# Editing a minibinder against an Algiphilus monooxygenase family protein

The binder covers a largely helical surface where methionine, leucine and aromatic side chains lie among arginines and polar loops. This surface belongs to an antibiotic biosynthesis monooxygenase family protein from Algiphilus sp. All structures and binding effects here are computed, not measured.

Target sequence: MTFPGPLPEGAIAVIFTSMRSADDDHGYEAMAERMLELVEAQHGYLGATSVRDPATRVGITVSYWVDESAARQWKQVAEHQLAQREGRRHWYEHYRVEVCRVVRQYDHTSSTLDD

Starting binder, 94 residues: SKEAEKFYKEDMKEINAWLEETIKLIEELYKKGKISKEEYDKNIKQADSLYELAVELAKAVLENPGDEMALEMLFMQFILMDNLELVLEAELAN

A model of the two together, with the target as the first chain:
Amino acid sequence: MTFPGPLPEGAIAVIFTSMRSADDDHGYEAMAERMLELVEAQHGYLGATSVRDPATRVGITVSYWVDESAARQWKQVAEHQLAQREGRRHWYEHYRVEVCRVVRQYDHTSSTLDD
Amino acid sequence: SKEAEKFYKEDMKEINAWLEETIKLIEELYKKGKISKEEYDKNIKQADSLYELAVELAKAVLENPGDEMALEMLFMQFILMDNLELVLEAELAN
């Protein structure tokens, strides 16, 4: 796990939080790797950090995007897809997406704290 | 289940329509000289890769209705597909 490099002014963080009740391993590792490659090819993508708590099975993924325009487009697409799936709401109640503007970034290493 | 089969059919209709429209956008960009042959090939491969994984995820959801991981991955996959289409539309309009 590595942090993305310094974020440009106006960068956006998109936070996915999943509250899975159980995790049946159906061999999704290969698909997840393919999806990561596809995400990395997306315009404006800057990186992501993902963790999952084994005790509670809460998963959090924070992705970073170059500016609000890239994140707004992403948000519009996500809202459209959720609306189209209103009749399936009971399948999607276990997660949340938040779109956040990164106001400041700090790192305790000397090179990133000089600003 | 019948609910899962209904949603699978809806998802496949959306996935197939997306591919058809995305390929048309890439072809139009190339025809108008807005992208190179190399960019054309890259975009086609990206669209095909997105399509293939979307189909696999839609099948995974059909086979395991309510599987939280498959649902999350399929939802993210649709977002990635839509984002590519929007980027191509913006390039064509420009």

Each variant edits the running best, initially the starting binder.

## D67A

Problem: Binder loop residue D67 touches and hydrogen-bonds to target Y28. What is the net effect of D67A on binding?

Solution: A predicted net loss, so D67 stays. Alanine still touches Y28 but loses the hydrogen bond, suggesting that a polar group is useful here.

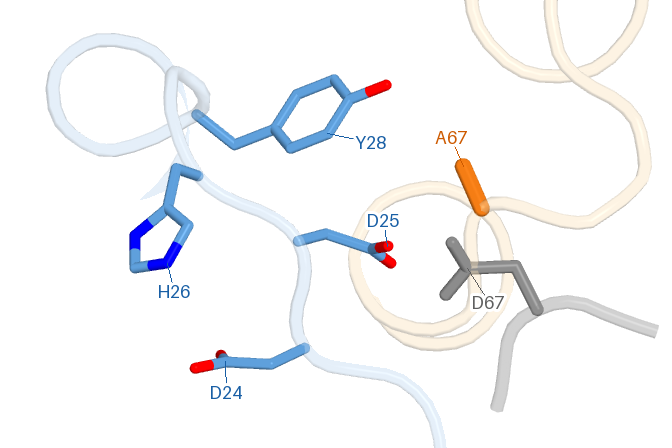
D67A near target D25 and Y28, with the old side chain gray, the new orange and target residues blue. These views use one predicted model apiece and draw its polar contacts as dashes; the text goes by what most predictions agree on, which may be fewer bonds.

## D67S+I79V+A90N

Problem: D67 bonds to target Y28; on binder helix 3, I79 touches target W74 and V77, while A90 has no lasting contact. Does D67S+I79V+A90N gain or lose affinity?

Solution: It gains predicted affinity and becomes the running best. V79 meets target W74, A78 and Q81, while S67 grazes target Y28 and N90 grazes target Q73. The smaller valine may fit better, but no edit can be credited alone.

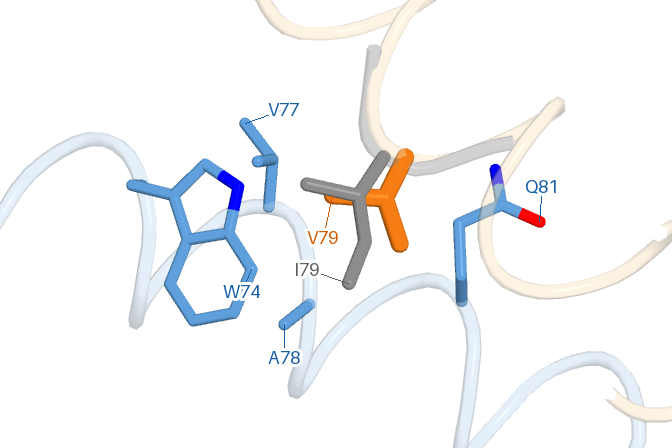
I79V among target W74, V77, A78 and Q81.

## M73L+L80R

Problem: On helix 3, M73 nestles among target Y28, M31, A32 and M35, and L80 meets target V39 and Q42. Where does M73L+L80R stand relative to the running best?

Solution: Far behind in predicted binding, and it is dropped. No reliable bound arrangement emerges. Branched leucine may fit poorly where flexible methionine sits, or arginine may bury a charge.

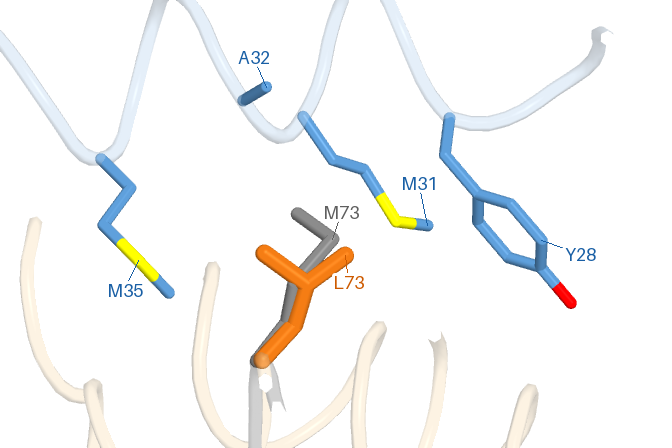
M73L laid onto the earlier pose, with target Y28, M31, A32 and M35.

## E56I+F75N+M76F

Problem: E56, on helix 2, forms a salt bridge with target R34. On helix 3, F75 touches target Q81, L82 and W91, and M76 touches target M35 and W74. Would you expect E56I+F75N+M76F to help engagement?

Solution: No, modelled engagement seems unaffected, and the running best stands. I56 meets target M31, N75 meets target Q81, R85 and W91, and F76 adds target V39. Binder E52 takes over the salt bridge, perhaps offsetting a loss.

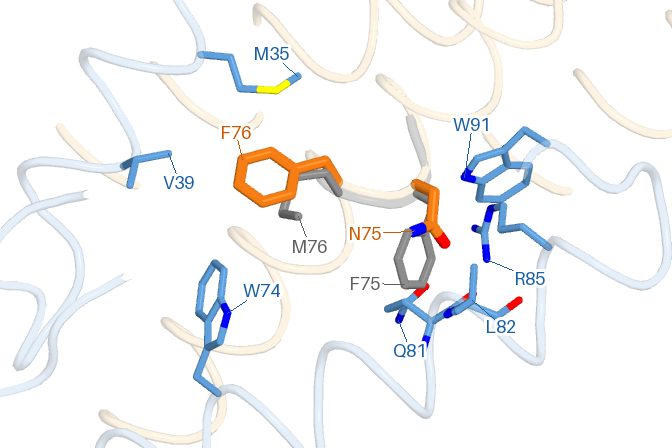
F75N+M76F with target M35, V39, W74, Q81, R85 and W91.

## Q46L+V87H

Problem: Q46, on helix 2, hydrogen-bonds to the backbone of target A41; V87, on helix 3, rests against target H43. What is the net effect of Q46L+V87H?

Solution: A net gain in predicted binding, and both edits carry forward. L46 lies against A41 and H87 against H43. Leucine may suit the nonpolar alanine, or the histidine rings may pair well; their contributions are not separated.

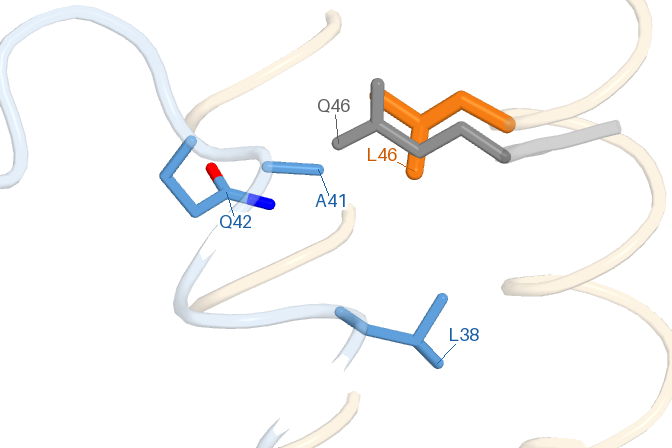
Q46L beside target L38, A41 and Q42.

## N64I+A70M

Problem: Binder loop residue N64 skims target Y28, and A70, on helix 3, sits against that ring. Tell me whether N64I+A70M gains or loses affinity.

Solution: It loses much predicted affinity and is discarded. I64 has no stable contact, while M70 reaches target D25, Y28 and M31. Binder E68 and E72 lose contact with target W91, so added bulk may displace the start of helix 3.

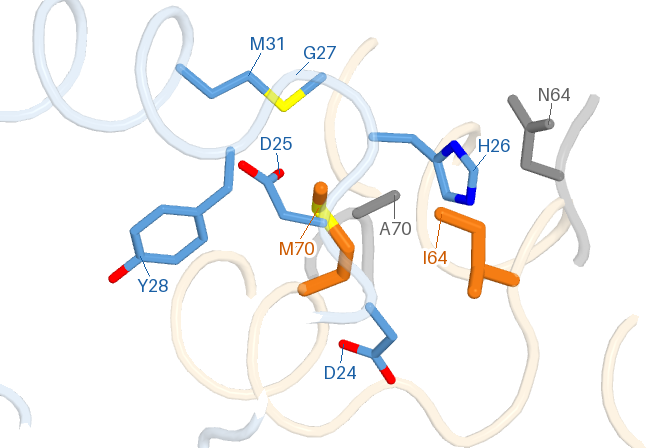
N64I+A70M with target D25, Y28 and M31.

## M69K

Problem: M69, early in helix 3, touches target D25 and Y28. Would you please tell me where M69K stands relative to the running best?

Solution: Ahead in computed binding, so it takes over. K69 keeps the Y28 contact, and its backbone and that of binder E68 hydrogen-bond to D25. A positive charge probably suits this acidic neighbour.

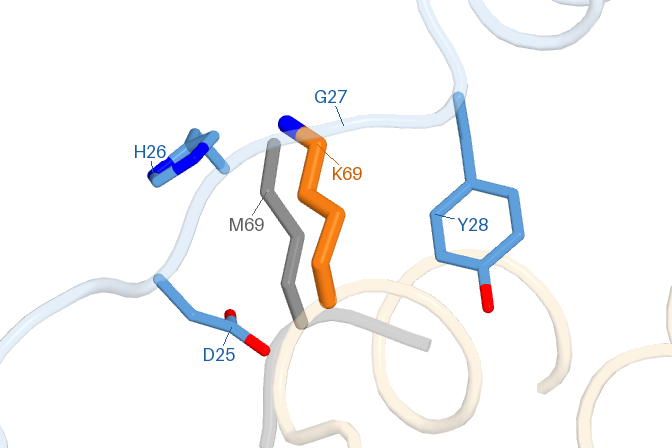
M69K near target D25, G27 and Y28.

## S67I+E72V

Problem: Loop residue S67 now hydrogen-bonds to target D25. E72, on helix 3, forms a salt bridge with target R20 and touches target W91. Would you expect S67I+E72V to help?

Solution: No, it is predicted to hinder engagement severely and is rejected. The binder cannot be placed with confidence. Neither nonpolar side chain can replace the original polar interaction, so either edit could be responsible.

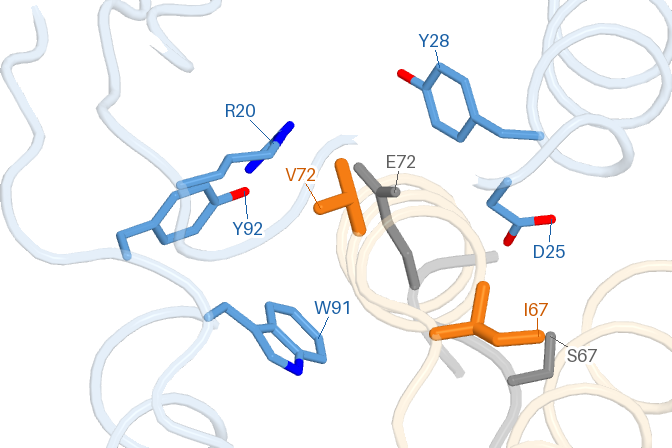
S67I+E72V with target R20, D25, Y28 and W91.

## L53Y+A70E

Problem: L53, on helix 2, lies among target M31, R34, M35 and L38, and A70 abuts target Y28. What is the net effect of L53Y+A70E?

Solution: A large predicted loss, with no trustworthy complex, so neither edit is kept. Tyrosine may crowd the leucine's site, or glutamate may be too large and polar beside Y28.

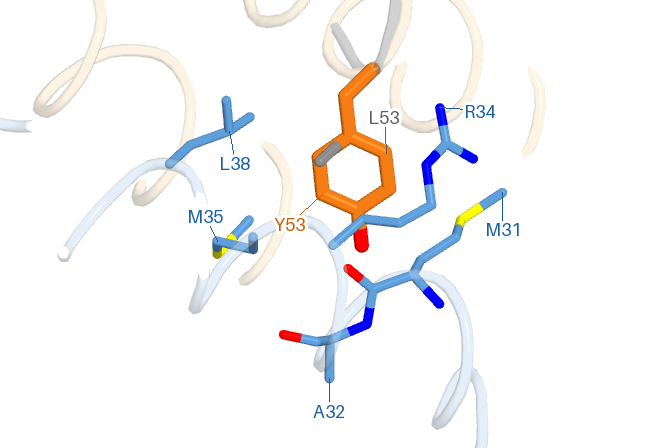
L53Y laid onto the earlier pose, with target M31, R34, M35 and L38.

## F75G

Problem: In the running best, F75 on helix 3 leans on target W91. Tell me whether F75G gains or loses affinity.

Solution: Neither; predicted affinity is about the same, and F75 stays. The G75 backbone hydrogen-bonds to target R85. Together with the earlier variant containing F75N, this suggests the ring is dispensable.

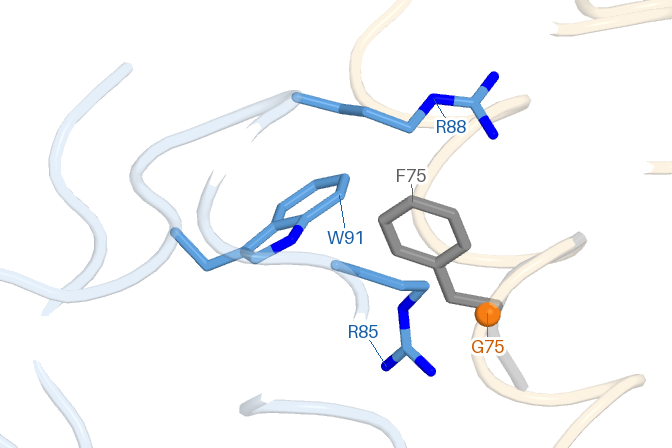
F75G near target R85, R88 and W91.

## L50N

Problem: L50, on helix 2, touches target L38. Where does L50N stand relative to the running best?

Solution: About level in modelled binding, and L50 remains. Asparagine still touches L38, so this contact apparently does not require a hydrophobic side chain.

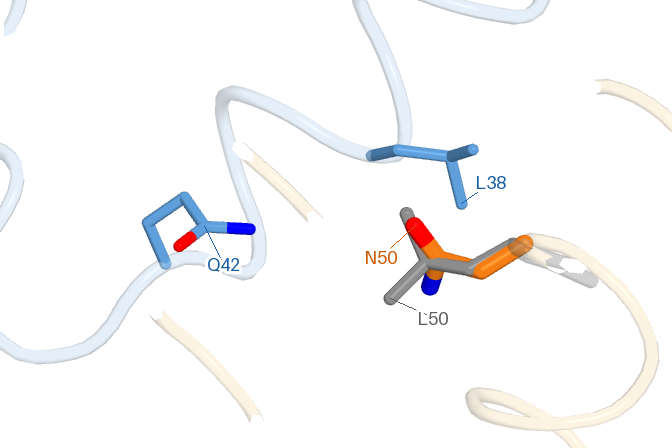
L50N beside target L38 and Q42.

## E68G+L71H

Problem: Early in helix 3, E68 forms a salt bridge with target R89 and bonds through its backbone to target D25. L71 touches target R88, R89 and W91. Would you expect E68G+L71H to help engagement?

Solution: Yes, it is expected to help, and both edits carry forward. G68 only brushes the target, while H71 retains R89 and W91. Binder E10 and D11 gain salt bridges to target R88 and R85 respectively, though binder E14 loses its own. The binder's G66 backbone also bonds to R89. Together the edits may let this region settle against the arginines.

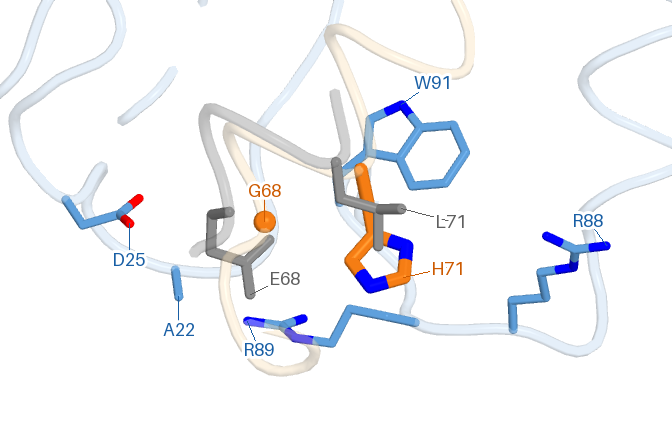
E68G+L71H with target D25, R88, R89 and W91.

## S49D+L86A

Problem: S49, on helix 2, scarcely reaches target L38; L86, on helix 3, touches target Q73. What is the net effect of S49D+L86A?

Solution: Essentially none is predicted, so the running best stands. Both replacements keep the same contacts, which probably contribute little.

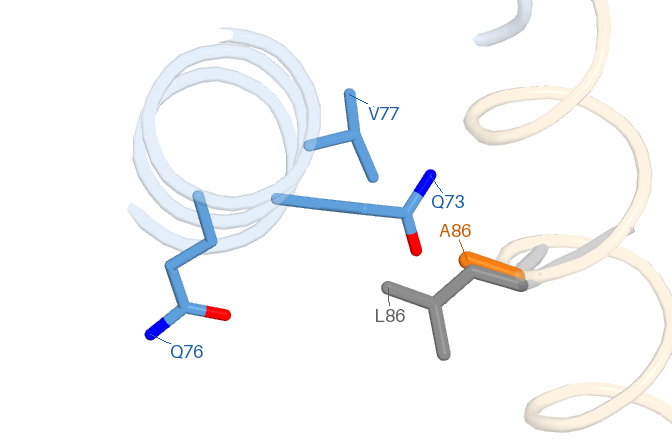
L86A near target Q73, Q76 and V77.

## L46P+D82Y

Problem: L46 touches target A41. D82, on helix 3, touches target V77 and hydrogen-bonds to target Q81. Does L46P+D82Y gain or lose affinity?

Solution: Neither; computed affinity is about unchanged, and the edits are left out. P46 still meets A41, and Y82 touches Q81 without the hydrogen bond. Proline usually strains a helix, and the contacts do not explain this tolerance.

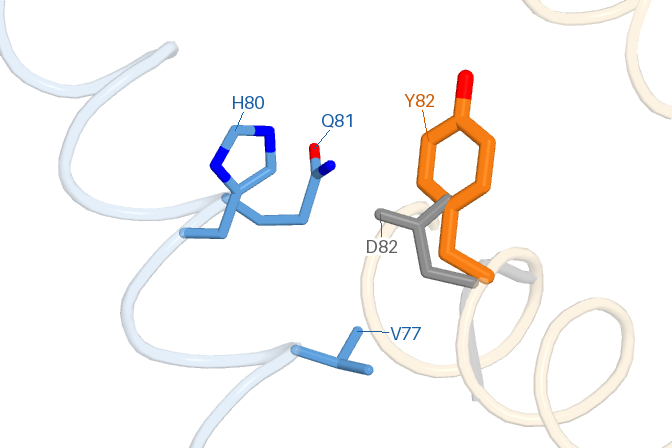
D82Y beside target V77, H80 and Q81.

## L53H+K69E

Problem: L53 contacts target M31, R34, M35 and L38. K69 touches target Y28 and now hydrogen-bonds to the backbone of target G27. Where does L53H+K69E stand relative to the running best?

Solution: Far behind in predicted binding, so it is dropped. H53 keeps its neighbours and bonds to the M31 backbone, while E69 forms a salt bridge with target R20. However, binder E56 loses its bridge to R34, and binder G66 and H71 lose target R89. Burying polar histidine or placing an acid near target D24 and D25 may outweigh the new bonds.

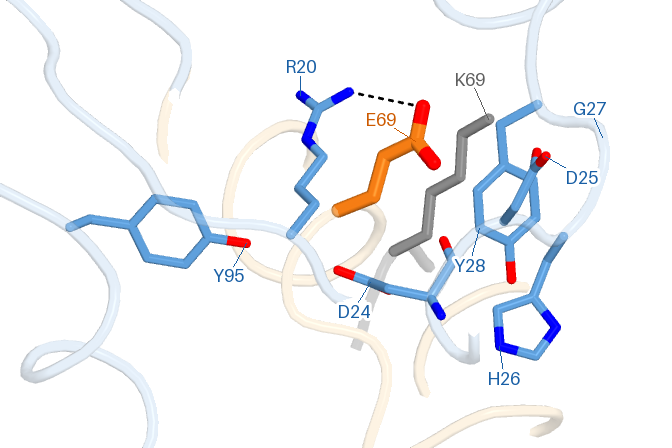
K69E with target R20, D24, D25, G27 and Y28.

## N90Q

Problem: N90, late in helix 3, hydrogen-bonds to target Q73. Would you expect N90Q to help engagement?

Solution: No, predicted engagement seems unaffected, and N90 stays. Glutamine makes the same bond, so either amide appears to reach.

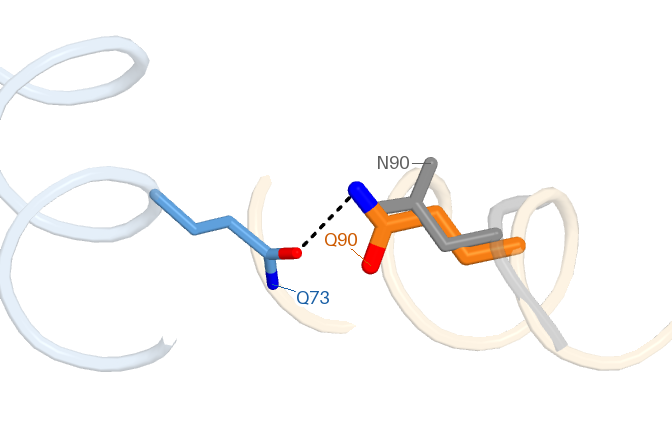
N90Q beside target Q73.

## The final design and the target's preferences

The overall best is Q46L+D67S+E68G+M69K+L71H+I79V+V87H+A90N. It has a confidently modelled interface and is predicted to bind far better than the start.

Final sequence: SKEAEKFYKEDMKEINAWLEETIKLIEELYKKGKISKEEYDKNIKLADSLYELAVELAKAVLENPGSGKAHEMLFMQFVLMDNLELHLENELAN

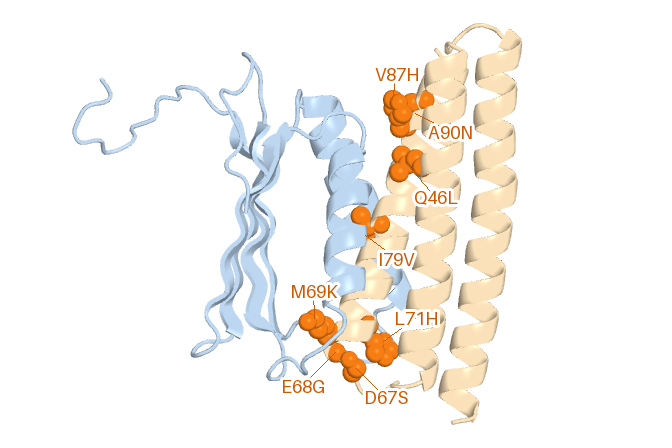
The final complex, target pale blue and binder pale orange, with side chains that differ from the start as orange spheres.

The predictions favor a hydrophobic centre on binder helices 2 and 3: L53 and M73 against target M31 and M35, small A70 against target Y28, and V79 and L80 around target W74. Every variant changing binder position 53, 70, 73 or 80 fares far worse, although none tests one edit alone.

Around that centre, they favor polar partners: a hydrogen-bonding residue at binder position 67, lysine at 69 near the target's acidic loop, and acids at 10, 11, 56 and 72 facing target arginines. The binder pairs G68 with H71 and L46 with H87 each improve predicted binding, while positions 49, 50, 75, 86 and 90 appear tolerant.

On the binder, the predictions argue against bulk at 70, polar rings at 53, charge at 80, an acid at 69, and nonpolar replacements at 67 and 72.